The starting design was a 121-residue nanobody (VHH) directed at an archaeal ferredoxin component of the naphthalene 1,2-dioxygenase/salicylate 5-hydroxylase systems. All structures and binding changes here were computed from modelled interfaces, not measured.

Target sequence: MTKFLVDKAVNIPEGKLKNITAAGKEIVIANVKGEYYAINNICTHAGAELHEGVLEGKELICPWHGAKWDVQTGDLIWFPQKLKNQQSYNVLIEGDNVFVEI

Starting design: EVQLLESGGGLVQPGGSLRLSCAASGFTLGDNRMYWVRQAPGKGPEWVSTISAKGGITYYADSVKGRFTISRDNSKNTLYLQMNSLRAEDTAVYYCAKKKGGGPFMDYFYRGQGTLVTVSS

Backbone model:
């Protein structure tokens, strides 16, 4: 696994999202109460970009049809139908920087 | 003005192949995330595939994964959908699409008139 720089931690304040593209993956990083989590940015329902959605606690709500994703695990929290889970990624904090492992 | 023109649809037997084209004008296709969406008779729209602007990262609905390939040729400003191993359930009007606006509250699209794909014995 290789780590890729996301941003400085101060640039992703609590409750905020940051998207990156690295190693052929589109990833959204969420700050939940000072802890950083990462999942694939592309909603498995219809291909919406999740970084354009709403983060409420650990729930990332897809902007198109409202599927609710757990940013800690990538698991579907709620939708009227079963969806494939979002891929999750490990996040590392080193000094002032946030990294994602891919 | 943004225009999208789908072509390449037709009647094909199960197991056959078709390649759809989407000619784009009024914007640079390579700078935009592009989508294929289909609508079967009597059903709502169904997402098929997406290709990112930078890096050409591709995504597919589970129903078409392994059978369909999205691609583009930026020198021709044209998007493609290669459809292999076609099944009756792939019968639909196929549209290429691009978002009209930015941000989470501008979730509507430009699309063309579509091209009909019929998979039947």
């Amino acid at each position: 696994m290789t780590k890729f720089l996301v941003d400085k931690a101060v640039n992703i304040p609590e409750g905020k999202l940051k998207n990156i593209t690295a190693a052929g993956k589109e990833i959204v990083i969420a700050n939940v109460k000072g802890e950083y989590y990462a999942i694939n940015n592309i909603c498995t329902h219809a291909g919406a970009e999740l970084h354009e959605g709403v983060l409420e606690g650990k729930e990332l709500i897809c902007p198109w049809h409202g599927a609710k994703w757990d940013v800690q695990t990538g698991d579907l929290i709620w939708f009227p139908q079963k969806l494939k889970n979002q891929q999750s990624y490990n996040v590392l904090i080193e000094g002032d920087n946030v990294f994602v492992e891919i | 003005e943004v225009q999208l023109l789908e072509s390449g649809g037709g009647l094909v037997q199960p197991g056959g192949s078709l390649r759809l084209s989407c000619a784009a004008s009024g914007f640079t296709l390579g700078d935009n995330r592009m989508y294929w969406v289909r609508q079967a008779p009597g059903k709502g729209p169904e997402w098929v595939s997406t290709i990112s602007a930078k890096g050409g990262i591709t995504y597919y609905a589970d129903s078409v994964k392994g059978r369909f390939t999205i691609s583009r040729d930026n020198s021709k400003n044209t998007l493609y959908l290669q459809m292999n191993s076609l099944r009756a359930e792939d019968t639909a009007v196929y549209y290429c699409a691009k978002k009209k606006g930015g941000g989470p509250f501008m979730d509507y699209f430009y699309r063309g008139q579509g091209t009909l794909v019929t998979v039947s014995s």

Numbering runs sequentially along each chain, not by an antibody scheme. The binder faced the target's acidic residues with two positive side chains: R33 in CDR1 formed salt bridges with target E26 and E49, and K99 in CDR3 with target E49 and E52. In CDR2, I57 lay against target G24 and E26, while Y59 hydrogen-bonded to target E26 and rested on it and I42. Binder Y35 and F109 both met target W64. From the framework, W47 covered target H45, A46 and G47, and K65 sat near the like charge of target K84.

## Position 59, arginine

Changing Y to R at position 59 was predicted to be strongly detrimental to binding, and the start remained the best design so far. The tyrosine had engaged target E26 and I42, but with arginine the binder could not be placed reliably. Although arginine can pair with glutamate, its long, charged side chain may have suited the hydrophobic I42 poorly.

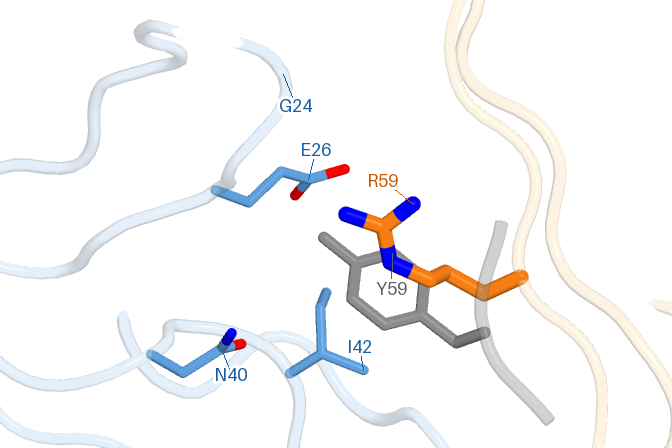
Y to R at position 59, with the old side chain in gray, the new one in orange and target G24, E26, N40 and I42 in blue. The close-ups each come from a single predicted structure, whose polar contacts are dashed; the text follows the consensus of the predictions, so the two can differ.

## Position 109, methionine

With F to M at position 109, the binder's modelled hold on the target was about the same, and the change was not kept. The CDR3 phenylalanine had leaned on target W64, whereas methionine found no lasting partner. That ring contact apparently contributed little in this design.

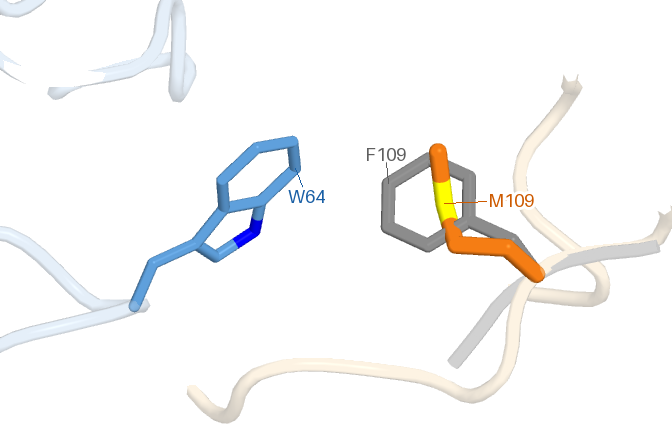
F to M at position 109, beside target W64.

## Positions 55 and 103

Once G to E at position 55 and G to Y at position 103 were made, binding was expected to increase, and both were carried forward. Neither glycine had made steady contact. E55 in CDR2 now touched target T21, while Y103 in CDR3 lay against target E52 and hydrogen-bonded to it, as a hydroxyl readily does with a carboxylate. Either change, or both, could account for the gain.

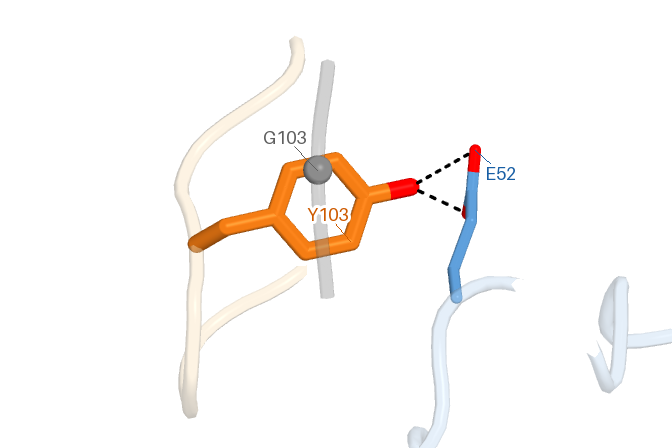
G to Y at position 103 near target E52, with the old binder laid onto the new pose.

## Positions 59 and 109

In silico, Y to F at position 59 with F to V at position 109 lowered affinity sharply, and the pair was dropped. No dependable pose emerged. Phenylalanine lacks the hydroxyl that had bonded to target E26, and valine offers target W64 less surface than a ring. Since methionine had been tolerated at 109, the missing hydroxyl was the likelier cause, though this variant did not isolate it.

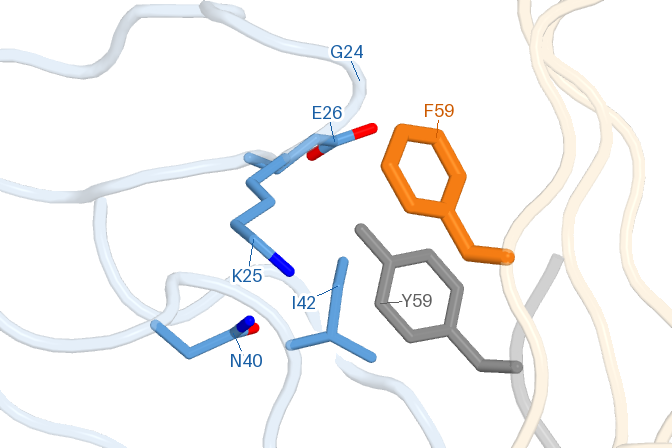
Y to F at position 59, among target G24, K25, E26, N40 and I42.

## Position 107, glutamate

Changing D to E at position 107 was predicted to be roughly neutral for binding, so aspartate stayed. This CDR3 residue had only grazed target W64, and glutamate made no consistent contact. Lengthening an acid at the fringe of the interface seemed to matter little.

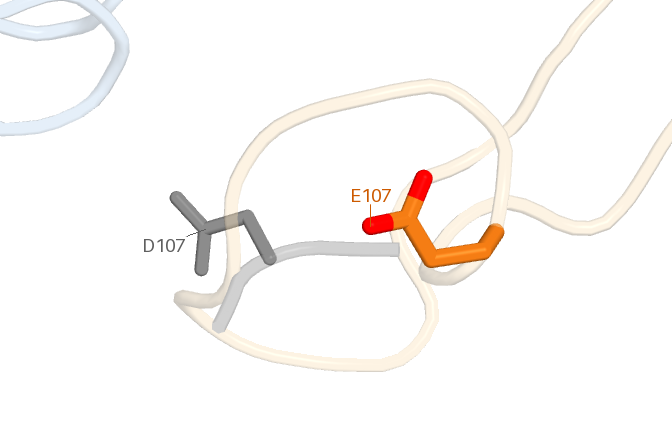
D to E at position 107, with the old binder laid onto the new pose and no target residue close enough to draw.

## Position 33, isoleucine

With R to I at position 33, the predicted hold loosened greatly, and arginine was retained. It had bridged target E26 and E49 and also lain along E49. The isoleucine variant had no trustworthy pose, plausibly because a short hydrocarbon side chain left both carboxylates without this positive partner.

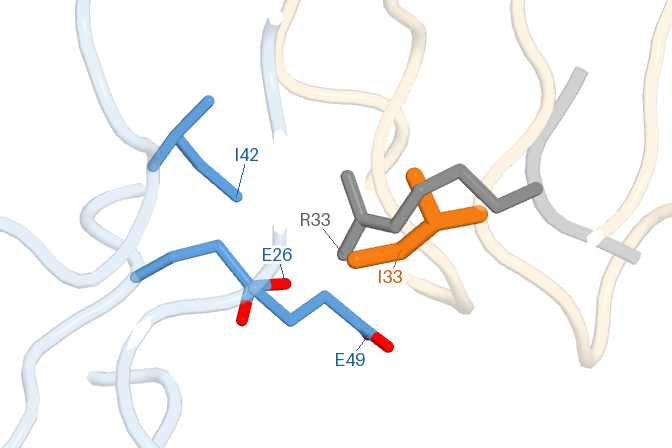
R to I at position 33, with target E26, I42 and E49.

## Position 59, asparagine

After Y to N at position 59, binding was expected to increase, making this the best design so far. Asparagine kept the hydrogen bond to target E26 and the contact with I42, giving up only the ring's packing against E26. Elsewhere, binder Y35 gained packing and a backbone hydrogen bond at target G47, and binder W47 reached target I42. A smaller neutral donor may have let this whole face settle closer.

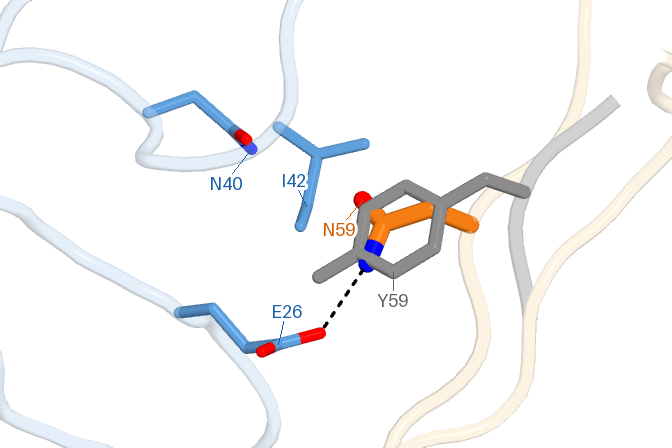
Y to N at position 59, with target E26, N40 and I42.

## Position 102, glutamate

In silico, G to E at position 102 left affinity about level, and it was not adopted. The CDR3 glycine had no regular contact, and glutamate merely brushed target E52. The two acids presumably met too glancingly for repulsion to count.

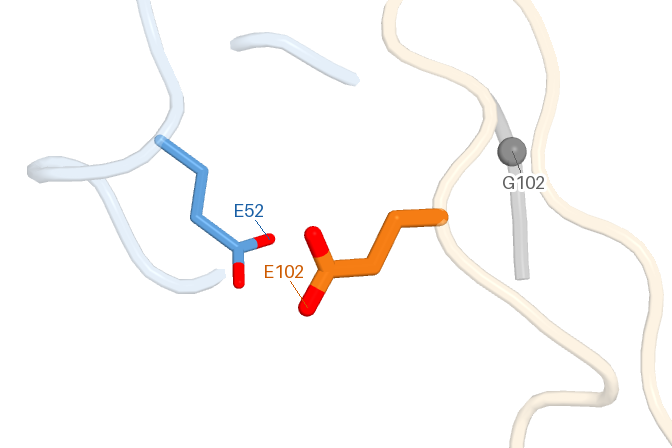
G to E at position 102, near target E52.

## Position 35, glutamine

Changing Y to Q at position 35 was predicted to be highly detrimental, so tyrosine remained. Glutamine preserved the hydrogen bond to the backbone of target G47 but lost the packing against target G47 and W64, and binder W47 came away from target T44. The hydrogen bond alone appeared insufficient without the broad aromatic ring.

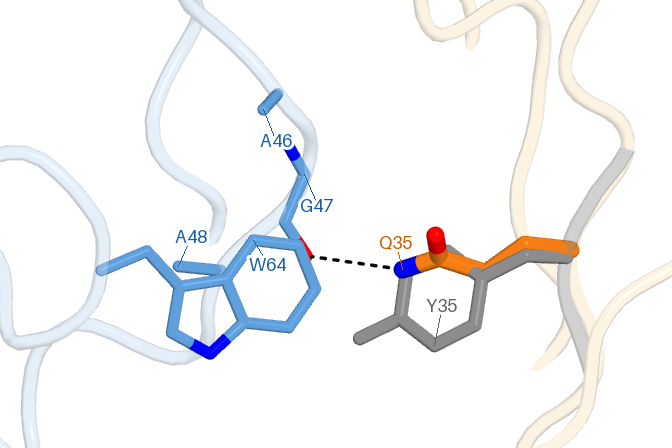
Y to Q at position 35, with target A46, G47, A48 and W64.

## Positions 33 and 35

With R to K at position 33 and Y to L at position 35, the modelled hold became far looser, and neither change was kept. The binder's placement was uncertain. Lysine retains the charge but lacks arginine's forked head for spanning target E26 and E49, while a leucine side chain can neither bond to target G47 nor offer a ring to W64. Their separate costs remained unknown.

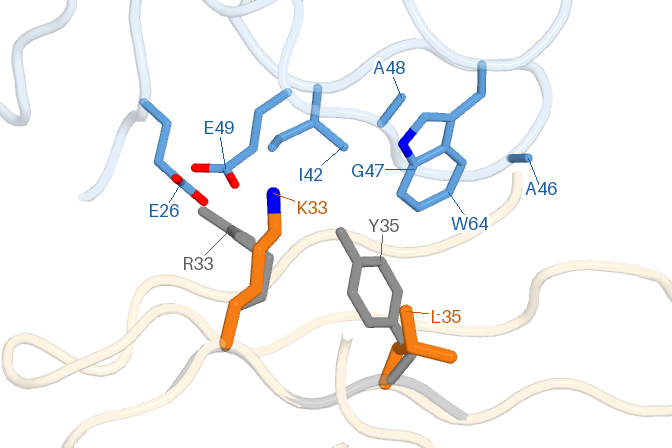
R to K at position 33 and Y to L at position 35, laid onto the earlier design's pose near target E26, G47, E49 and W64.

## Positions 59 and 106

Once N to Y at position 59 was combined with M to I at position 106, binding was expected to decrease, and the variant was set aside. Tyrosine again lay against target E26, but binder Y35 lost its grip on target G47, and binder W47 left target I42. Neither CDR3 residue at 106 held a contact, so the result probably reflected the reversal of the earlier gain at 59.

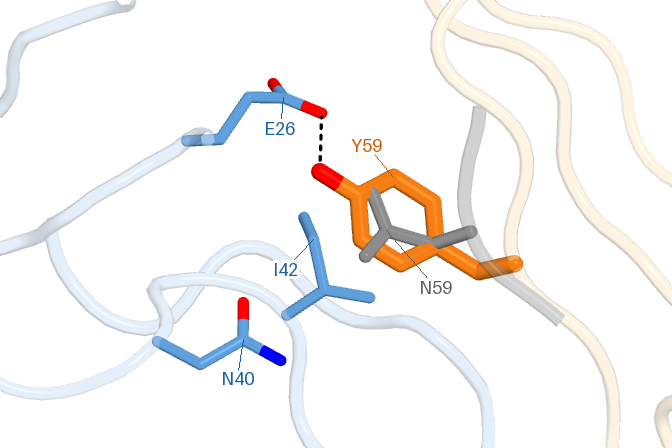
N to Y at position 59, with target E26, N40 and I42.

## Positions 35 and 57

In silico, Y to L at position 35 with I to F at position 57 cut affinity steeply, and both were discarded. No reliable pose was found. Binder Y35 had engaged target G47 and W64, and I57 had fitted against target T21, G24, K25 and E26. Phenylalanine may have crowded that patch, but removing the tyrosine could have been enough by itself.

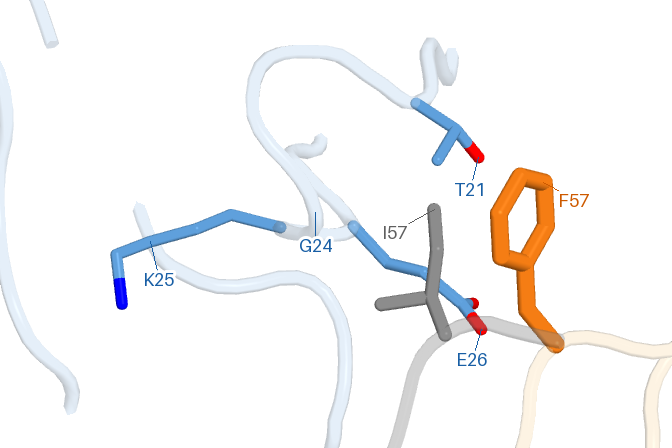
I to F at position 57, against target T21, G24, K25 and E26.

## Positions 35 and 99

Changing Y to T at position 35 and K to R at position 99 was predicted to be very detrimental relative to the best design so far, which stood. Threonine made no steady contact, and binder W47 lost target T44. Arginine kept lysine's salt bridge to target E52 but not its contact with W64. The losses resembled those with glutamine at 35, pointing to the missing ring without clearing the arginine.

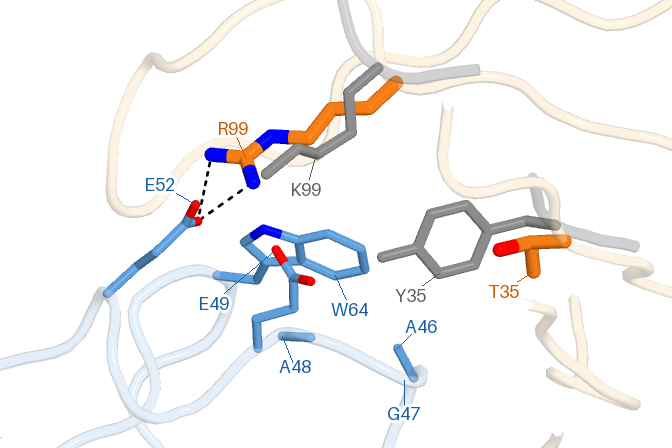
K to R at position 99 and Y to T at position 35, with target G47, E49, E52 and W64.

## Positions 102 and 109

With G to D at position 102 and F to L at position 109, the computed hold tightened, and both changes were carried forward. Aspartate, like glycine, had no steady partner, and leucine maintained the contact with target W64. The new contacts came from binder Y108, which settled against W64 and hydrogen-bonded to its backbone. CDR3 may have shifted, although which change was responsible was unclear.

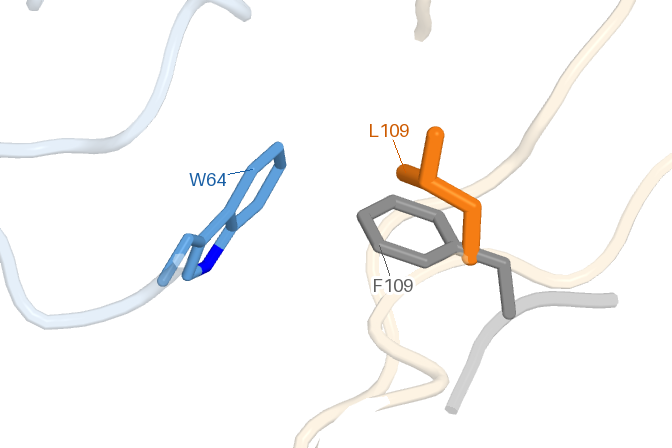
F to L at position 109, beside target W64.

## Positions 59 and 103

After N to Y at position 59 and Y to G at position 103, binding was expected to fall far below that of the best design so far, and neither was kept. Tyrosine still bonded to target E26, but binder Y35 again lost target G47, and binder W47 lost target I42. Glycine also gave up the hydrogen bond to target E52. The drop exceeded that of the previous return to Y59, suggesting that Y103 mattered too.

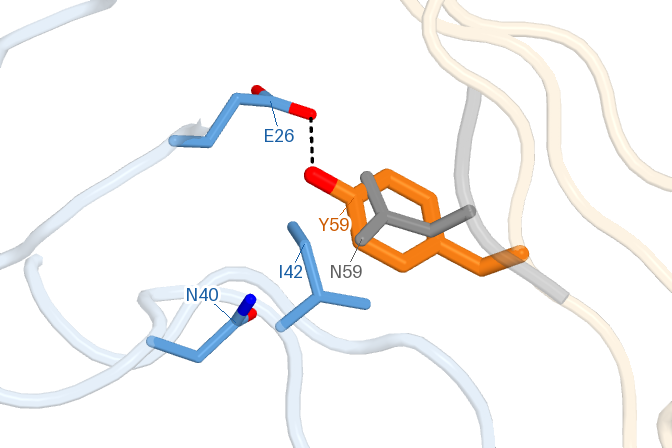
N to Y at position 59, near target E26, N40 and I42.

## Position 50, serine

In silico, T to S at position 50 lowered affinity greatly, so threonine stayed. This CDR2 residue had only skimmed target I42, and serine held no contact. Yet binder Y35 lost its bond and packing at target G47, and binder W47 lost target T44. The threonine methyl may have braced these neighbouring side chains.

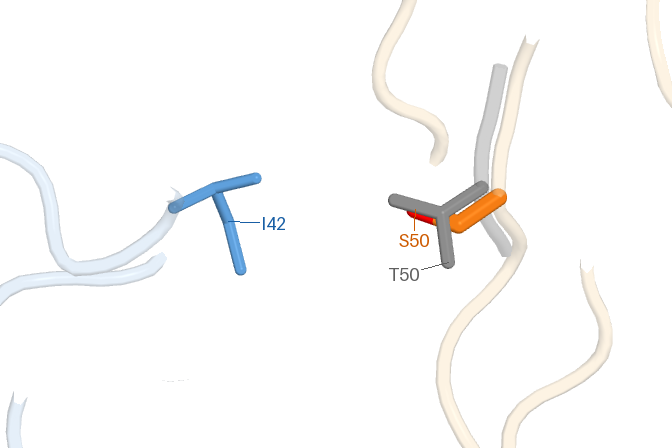
T to S at position 50, beside target I42.

## The resulting design and the target's preferences

The best design overall combined G to E at position 55, Y to N at position 59, G to D at position 102, G to Y at position 103 and F to L at position 109. It had a confidently modelled interface and was predicted to bind far better than the start.

Final design: EVQLLESGGGLVQPGGSLRLSCAASGFTLGDNRMYWVRQAPGKGPEWVSTISAKEGITNYADSVKGRFTISRDNSKNTLYLQMNSLRAEDTAVYYCAKKKGDYPFMDYLYRGQGTLVTVSS

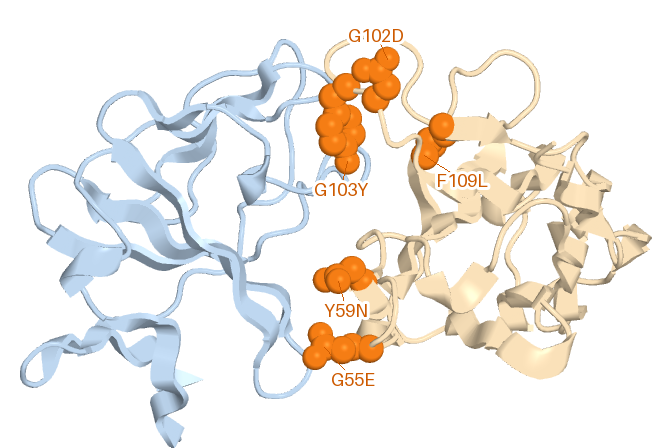
The whole final complex, with the target in pale blue, the binder in pale orange and side chains that differ from the start as orange spheres.

The predictions favor a binder that meets the target's acids with positive charges and hydrogen-bond donors: arginine at 33 for target E26 and E49, lysine at 99 for target E49 and E52, and probably tyrosine at 103 for E52. At binder position 59 they favor a compact, neutral donor to target E26, with asparagine ahead of tyrosine.

They also favor aromatic cover over target I42, T44, A46, G47 and W64, supplied by binder Y35, W47 and Y108, with T50 apparently in support. Binder I57 fitted the target's T21 to E26 stretch, E55 bonded to target T21, L109 met target W64, and framework D62 formed a salt bridge with target K84, though none of these residues was tested alone.

The changes to avoid, on these predictions, are a hydrophobic replacement for binder R33, loss of the ring at 35, serine at 50, and arginine or probably phenylalanine at 59. Single changes at binder positions 102, 107 and 109 were tolerated, but position 50 showed that a light contact did not always mark a residue as free to vary.